# Mutating a nanobody against a Curtobacterium HNH endonuclease

The target is an HNH endonuclease family protein from unclassified Curtobacterium.

Target sequence: MLSGTLVSPYTGATIDFVRGNTTSTLVQIDHVVALENAWRTGAQQLSQREREALANDPENLFAVDGHSNSQKRSGDAATWLPADKAFRCTYVEHQVSVKSSYRLWVTPAERDAMTRILRNC

Starting nanobody, numbered sequentially rather than by an antibody scheme: QVQLQESGGGLVQAGGSLRLSCAASGGTFDLVGMAWFRQAPGKAREFAAGILLRSGYTDYEDSVKGRFTISRDNAKNTMYLQMNSLKPEDTAVYYCAAIKLGLSLTLSIEEDYDYWGKGTQVTVSS

Computed backbone of the complex, before any changes:
Amino acid sequence: MLSGTLVSPYTGATIDFVRGNTTSTLVQIDHVVALENAWRTGAQQLSQREREALANDPENLFAVDGHSNSQKRSGDAATWLPADKAFRCTYVEHQVSVKSSYRLWVTPAERDAMTRILRNC
Amino acid sequence: QVQLQESGGGLVQAGGSLRLSCAASGGTFDLVGMAWFRQAPGKAREFAAGILLRSGYTDYEDSVKGRFTISRDNAKNTMYLQMNSLKPEDTAVYYCAAIKLGLSLTLSIEEDYDYWGKGTQVTVSS
Repeated sequence: MLSGTLVSPYTGATIDFVRGNTTSTLVQIDHVVALENAWRTGAQQLSQREREALANDPENLFAVDGHSNSQKRSGDAATWLPADKAFRCTYVEHQVSVKSSYRLWVTPAERDAMTRILRNC
Repeated sequence: QVQLQESGGGLVQAGGSLRLSCAASGGTFDLVGMAWFRQAPGKAREFAAGILLRSGYTDYEDSVKGRFTISRDNAKNTMYLQMNSLKPEDTAVYYCAAIKLGLSLTLSIEEDYDYWGKGTQVTVSS
């Protein structure tokens, strides 16, 4: 695919992109539950096969704008949330669903942040 | 205070079907999941099926997979358990349970559930 259009769920903004050195970073794949966070919250106890499933699970993958992905890095709901406030419910829901599927836990700060978002959903 | 009310239990012949309902009321906006647990005579209560309320992710005990289907109607704050191909070993009191977001997100852990219904009897005759 040499070009395309994405509405980033994290910002709600449209990105037009063409594959190339400068434009190839405009659209990135984000792990909604970052793999580093997953490691710290239970993925160490999973088999290698289960960790690979987590990393490749479509429920854990969004195509997003590169700026948001760079800001998020390995952040959880306590350290980073999508700029588009309307997407925050869906974002947190995916994190809960992925963590349930793979028997991961949340930290107290992560839980408190997630709870704040979910109250208003 | 969250209150859970089960209904739909009863007597059914083996091979038959029942649909259980669990209506939730009273401050339900911070619930993240609901589940059915069951207790057969003389046995410990065990997980049967659970659901995350927003995403619809479901989990089932192996012995009921393919026969039981859990679902929810968020507009009515009601969870359902469709039980097909019932067997005498499915005879139990079925309890509805609900959970707020905690540190563990595993639906099958009985100790994590904050709210419980009174239970509804399901009896499967041979």

All structures and binding outcomes here come from computation, not measurement.

## 1. L101F and G102N

Problem: What happens when two neighbors in the binder's CDR3 grow larger, through L101F and G102N?

Solution: The mutant is computed to be strongly unfavorable, so the starting design remains the parent. In the parent, L101 rests against target R111 and M114, while G102 grazes target V106 and R111. The mutant cannot be placed reliably on the target, leaving the cause open.

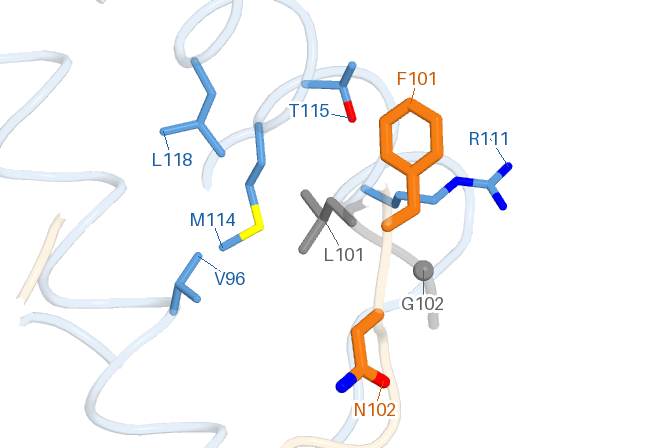
L101F and G102N overlaid on the parent's pose, with old side chains gray, new ones orange, and target residues including R111 and M114 blue. In every panel, a dashed line is a polar contact in that particular model; the discussion ignores those that don't recur across predictions.

## 2. Y57K and S104H

Problem: How does the binder fare with Y57K in CDR2 and S104H in CDR3?

Solution: This pair is computed to be favorable, and the mutant becomes the parent. Y57 lies against target S100 and S101, whereas K57 forms a salt bridge with target E59 and hydrogen bonds to S97 and S101. H104 meets target W105, where serine has no lasting contact. Either the charge pairing or the ring packing could explain the gain.

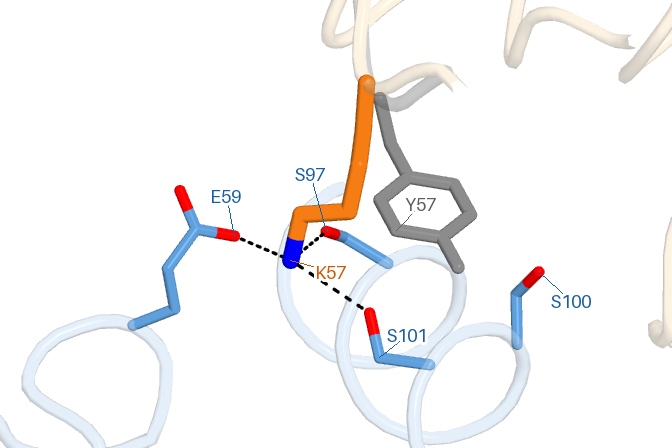
Y57K beside target E59, S97, S100 and S101.

## 3. V32F, L101F and G102N

Problem: What if L101F and G102N return, now with V32F in CDR1?

Solution: The combination is computed to be unfavorable and is dropped. F32 reaches target V96, and F101 lies against target V96 and L118 but gives up leucine's contacts with R111 and M114. The new hydrophobic packing may not repay that loss.

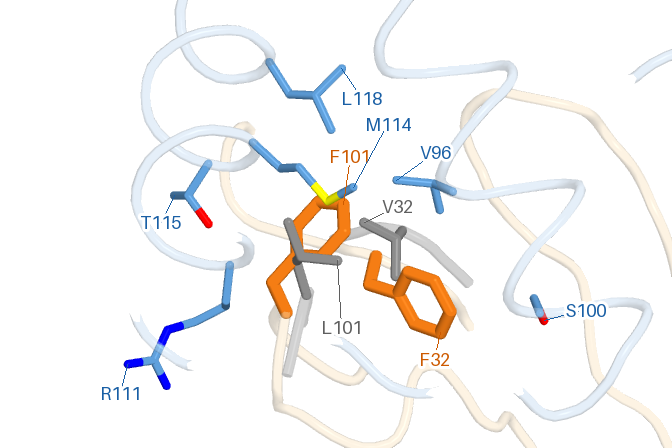
L101F and V32F near target V96, R111, M114 and L118.

## 4. F29S, V32L and K57Y

Problem: What follows from combining F29S and V32L in CDR1 with the reversion K57Y?

Solution: The parent stays, as these mutations are computed to be unfavorable. L32 gains contact with target V96, but S29 loses phenylalanine's packing against target R119. Y57 touches target S101 without lysine's salt bridge or hydrogen bonds. Either loss could outweigh the added packing.

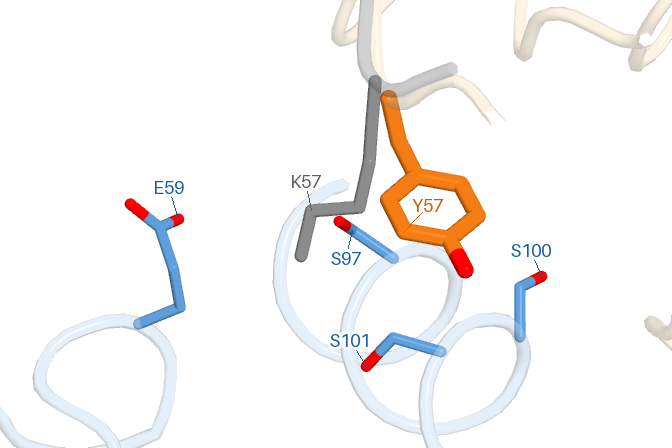
K57Y beside target E59, S97, S100 and S101.

## 5. R54N and K57S

Problem: How does CDR2 respond to the shorter, neutral side chains of R54N and K57S?

Solution: The change is computed to be highly unfavorable and is discarded. In the parent, R54 forms a salt bridge with target E93 and a hydrogen bond to the backbone of target L118, while K57 pairs with target E59. The mutant has no dependable placement, plausibly because both glutamates lose their positive partners.

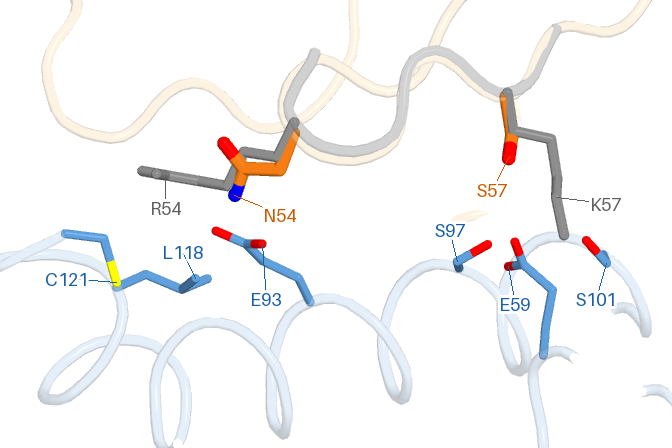
R54N and K57S overlaid on the parent's pose, near target E59, E93 and L118.

## 6. R54L, L101T and L105P

Problem: What is the effect of R54L in CDR2 with L101T and L105P in CDR3?

Solution: Together they are computed to be strongly unfavorable, and none is kept. No convincing complex emerges, so explanations rest on the parent. Leucine cannot reproduce R54's salt bridge, and threonine offers target M114 less hydrophobic surface. Proline may disturb the hydrogen bond from binder L105's backbone to target S100.

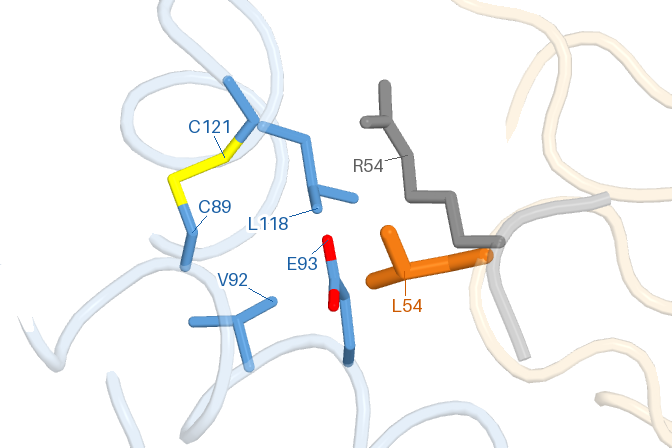
R54L overlaid on the parent's pose, near target E93, L118 and C121.

## 7. L105Y and L107F

Problem: What happens when two CDR3 leucines turn aromatic, as L105Y and L107F?

Solution: The mutant is computed to be unfavorable, leaving the parent in place. Y105 still touches target S100 but loses the backbone hydrogen bond to it and the packing against target V96. F107 finds no steady partner. Elsewhere, binder F29 gains contacts while binder R54 loses its hydrogen bond to target L118, suggesting that the bulkier rings alter the wider fit.

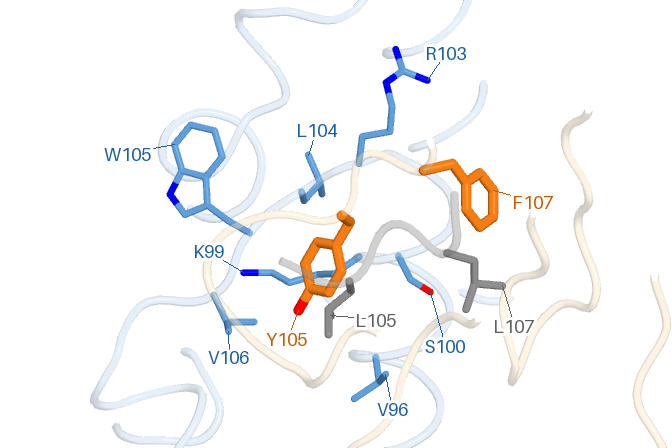
L105Y and L107F with target V96, K99 and S100.

## 8. L52H, R54K and L103Y

Problem: How do L52H and R54K in CDR2 combine with L103Y in CDR3?

Solution: This set is computed to be very unfavorable and is set aside. The parent's L52 lies against target S97 and S100. Its L103 nestles among target V106, P108 and R111, making a backbone-to-backbone hydrogen bond with V106. Although lysine preserves R54's charge, the mutant has no reliable pose, and no single mutation can be blamed.

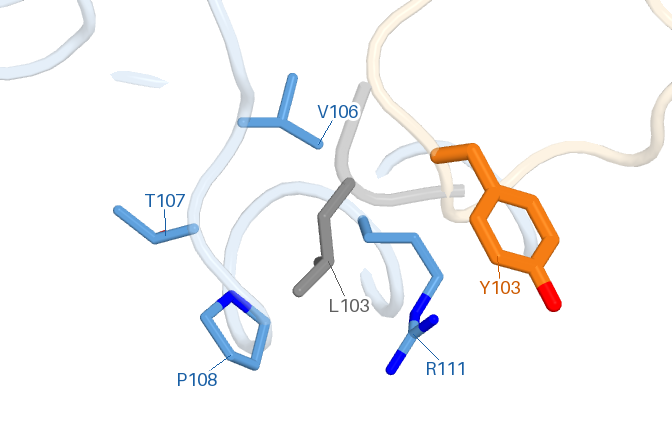
L103Y overlaid on the parent's pose, near target V106, P108 and R111.

## 9. H104L and L105H

Problem: What if adjacent CDR3 residues trade places, through H104L and L105H?

Solution: The swap is computed to be strongly unfavorable, so the parent stands. Binder position 104 moves from target W105 to S100, and H105 only brushes target R103, abandoning leucine's contacts with V96 and S100. The binder shifts, and its L103 loses the backbone hydrogen bond with target V106. The order of these side chains appears to help seat the loop.

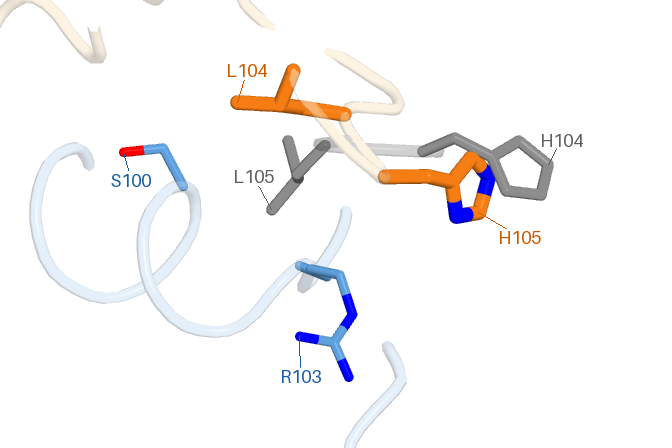
L105H and H104L near target S100 and R103, with the parent overlaid on the mutant's pose.

## 10. G33A, I99R and L101F

Problem: How does L101F fare alongside G33A in CDR1 and I99R in CDR3?

Solution: The trio is computed to be favorable, and all three enter the parent. F101 keeps leucine's contacts with target R111 and M114 and adds V96 and L118, so its ring covers more of this largely hydrophobic patch. Binder positions 33 and 99 make no steady target contact before or after, though they could shape the loops. Both earlier F101 mutants carry G102N, which hints that the ring needs a flexible glycine next door, but no mutant isolates this.

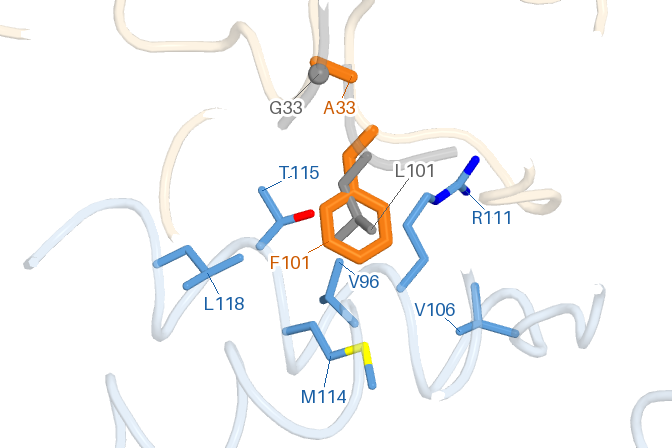
L101F and G33A with target V96, R111, M114 and L118.

## 11. K57R and T106I

Problem: What comes of K57R in CDR2 together with T106I in CDR3?

Solution: These mutations are computed to be highly unfavorable and are not retained. R57 keeps the salt bridge with target E59 and adds contacts around target S97 and S101, while I106 settles against target R103. Binder L105 loses its packing against target K99, but the contacts do not explain so large a setback.

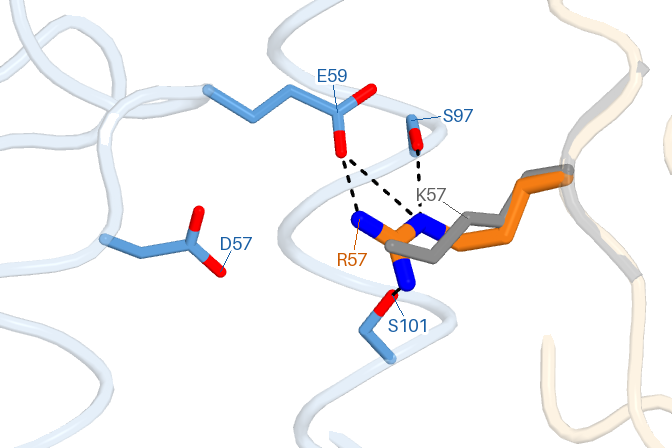
Binder K57R beside target D57, E59, S97 and S101.

## 12. L52F and T106P

Problem: What do L52F in CDR2 and T106P in CDR3 do?

Solution: The parent is kept, because the pair is computed to be strongly unfavorable. F52 retains target V96 and exchanges S97 for S100. P106 leans on target R103, while binder H104 parts from target W105. Proline may constrain CDR3 awkwardly, or the ring at 52 may fit poorly against the target helix.

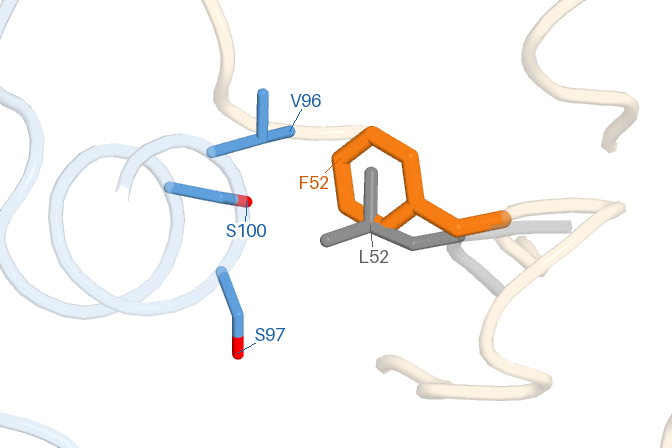
L52F against target V96, S97 and S100.

## 13. S55H and L103E

Problem: How does the binder respond to S55H in CDR2 and L103E in CDR3?

Solution: The result is computed to be unfavorable, and neither mutation is kept. H55 gains a hydrogen bond to target E59 and touches E93 and S97, but binder K57 loses its salt bridge, perhaps through competition for E59. E103 preserves the backbone bond with target V106 yet loses leucine's packing against P108 and R111. Despite its negative charge, it forms no salt bridge with that arginine.

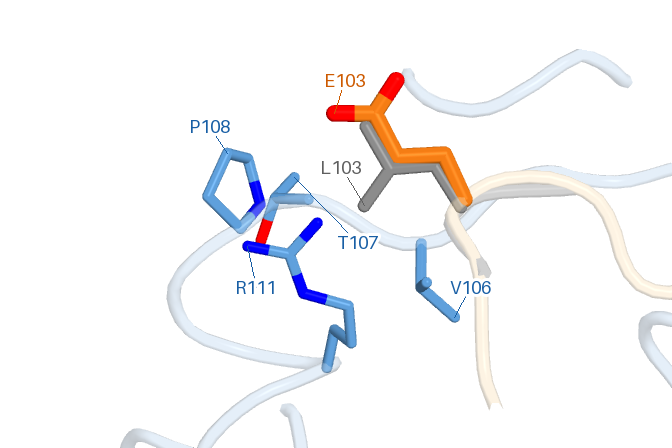
L103E near target V106, P108 and R111.

## 14. K100G and I109R

Problem: What happens when K100G removes one positive charge from CDR3 and I109R adds another?

Solution: The mutant is computed to be favorable and takes over as parent. Neither position has a steady target contact before or after, although binder T106 now rests against target R103. An effect on loop shape is possible, but the contacts offer little explanation.

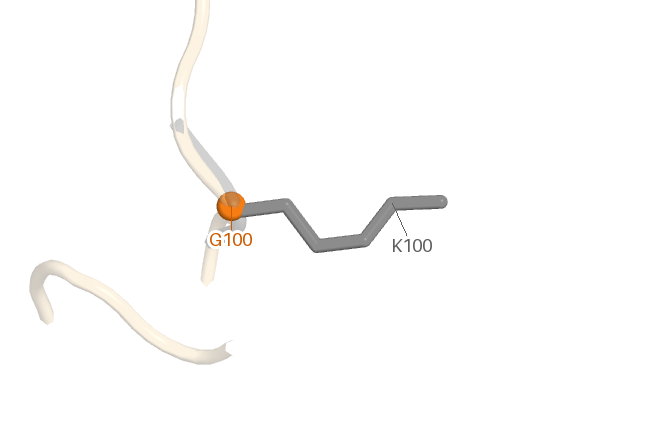
K100G, with no target residue near enough to draw.

## 15. L52W and R54W

Problem: What is the effect of two tryptophans in CDR2, L52W and R54W?

Solution: They are computed to be very unfavorable and are dropped. W52 hydrogen bonds to target S100 but loses leucine's packing along that helix. W54 touches target V96 and L118, giving up arginine's contact with E93 and its hydrogen bond to the L118 backbone. Binder H104 and T106 also lose their partners, suggesting that the added bulk unsettles CDR3.

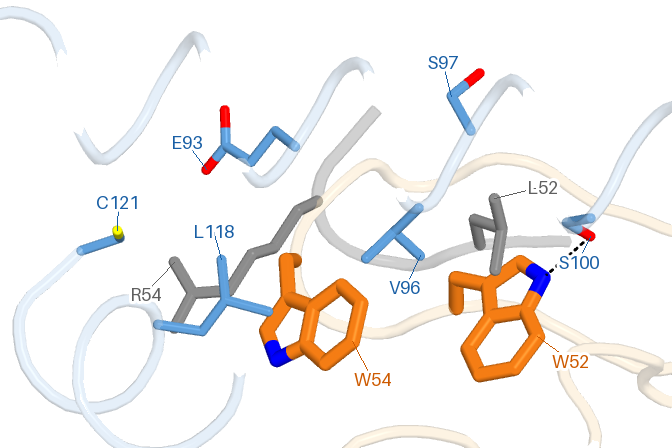
R54W and L52W near target E93, V96, S100 and L118.

## 16. F101Y and L103S

Problem: How do the hydroxyl groups of F101Y and L103S affect CDR3?

Solution: This mutant is computed to be strongly unfavorable, so the parent is unchanged. No trustworthy pose is found. Tyrosine may push a polar group into the patch around target M114 and L118, and serine is probably too small to replace leucine against target P108 and R111.

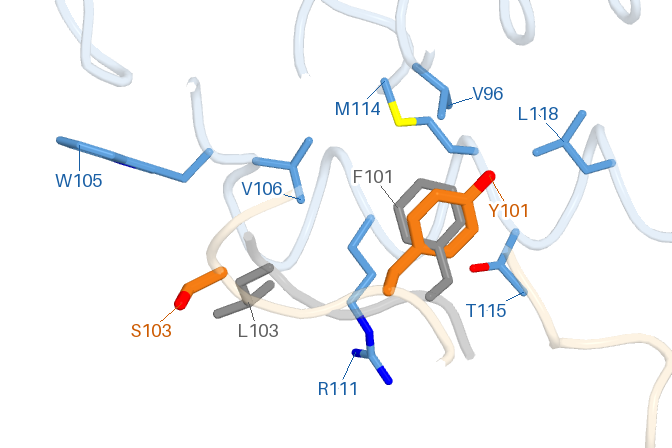
F101Y and L103S overlaid on the parent's pose, near target V106, R111, M114 and L118.

## What the predictions favor

The best design is mutant 14, which carries G33A, Y57K, I99R, K100G, L101F, S104H and I109R and is computed to be far more favorable than the start.

Final sequence: QVQLQESGGGLVQAGGSLRLSCAASGGTFDLVAMAWFRQAPGKAREFAAGILLRSGKTDYEDSVKGRFTISRDNAKNTMYLQMNSLKPEDTAVYYCAARGFGLHLTLSREEDYDYWGKGTQVTVSS

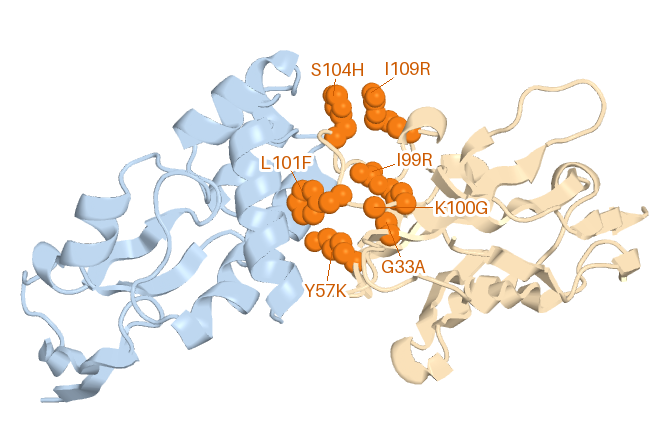
The final complex, with the target pale blue, the binder pale orange and side chains that differ from the start as orange spheres.

Because every mutant combines mutations, preferences at single positions are inferences. In CDR3, the predictions favor hydrophobic side chains: F101 against target V96, R111, M114 and L118; L103 against target P108 and R111; and L105 against target V96, K99 and S100. All three also make hydrogen bonds through their backbones. Beside them, binder H104 and T106 meet target W105 and R103.

In CDR2, the predictions favor a moderately sized L52 and long, positive side chains, with R54 by target E93 and L118 and K57 paired with target E59. In CDR1, F29 packs against target R119 and D30 forms a salt bridge with it.

The predictions disfavor combinations that remove CDR2's positive charges, put rings at binder position 52, replace binder G102 with asparagine, or exchange binder L103 or L105 for polar or aromatic residues. Extra contacts alone are not enough: the favored designs add to the interface while keeping its charged partners, hydrophobic packing and CDR3 backbone hydrogen bonds in place.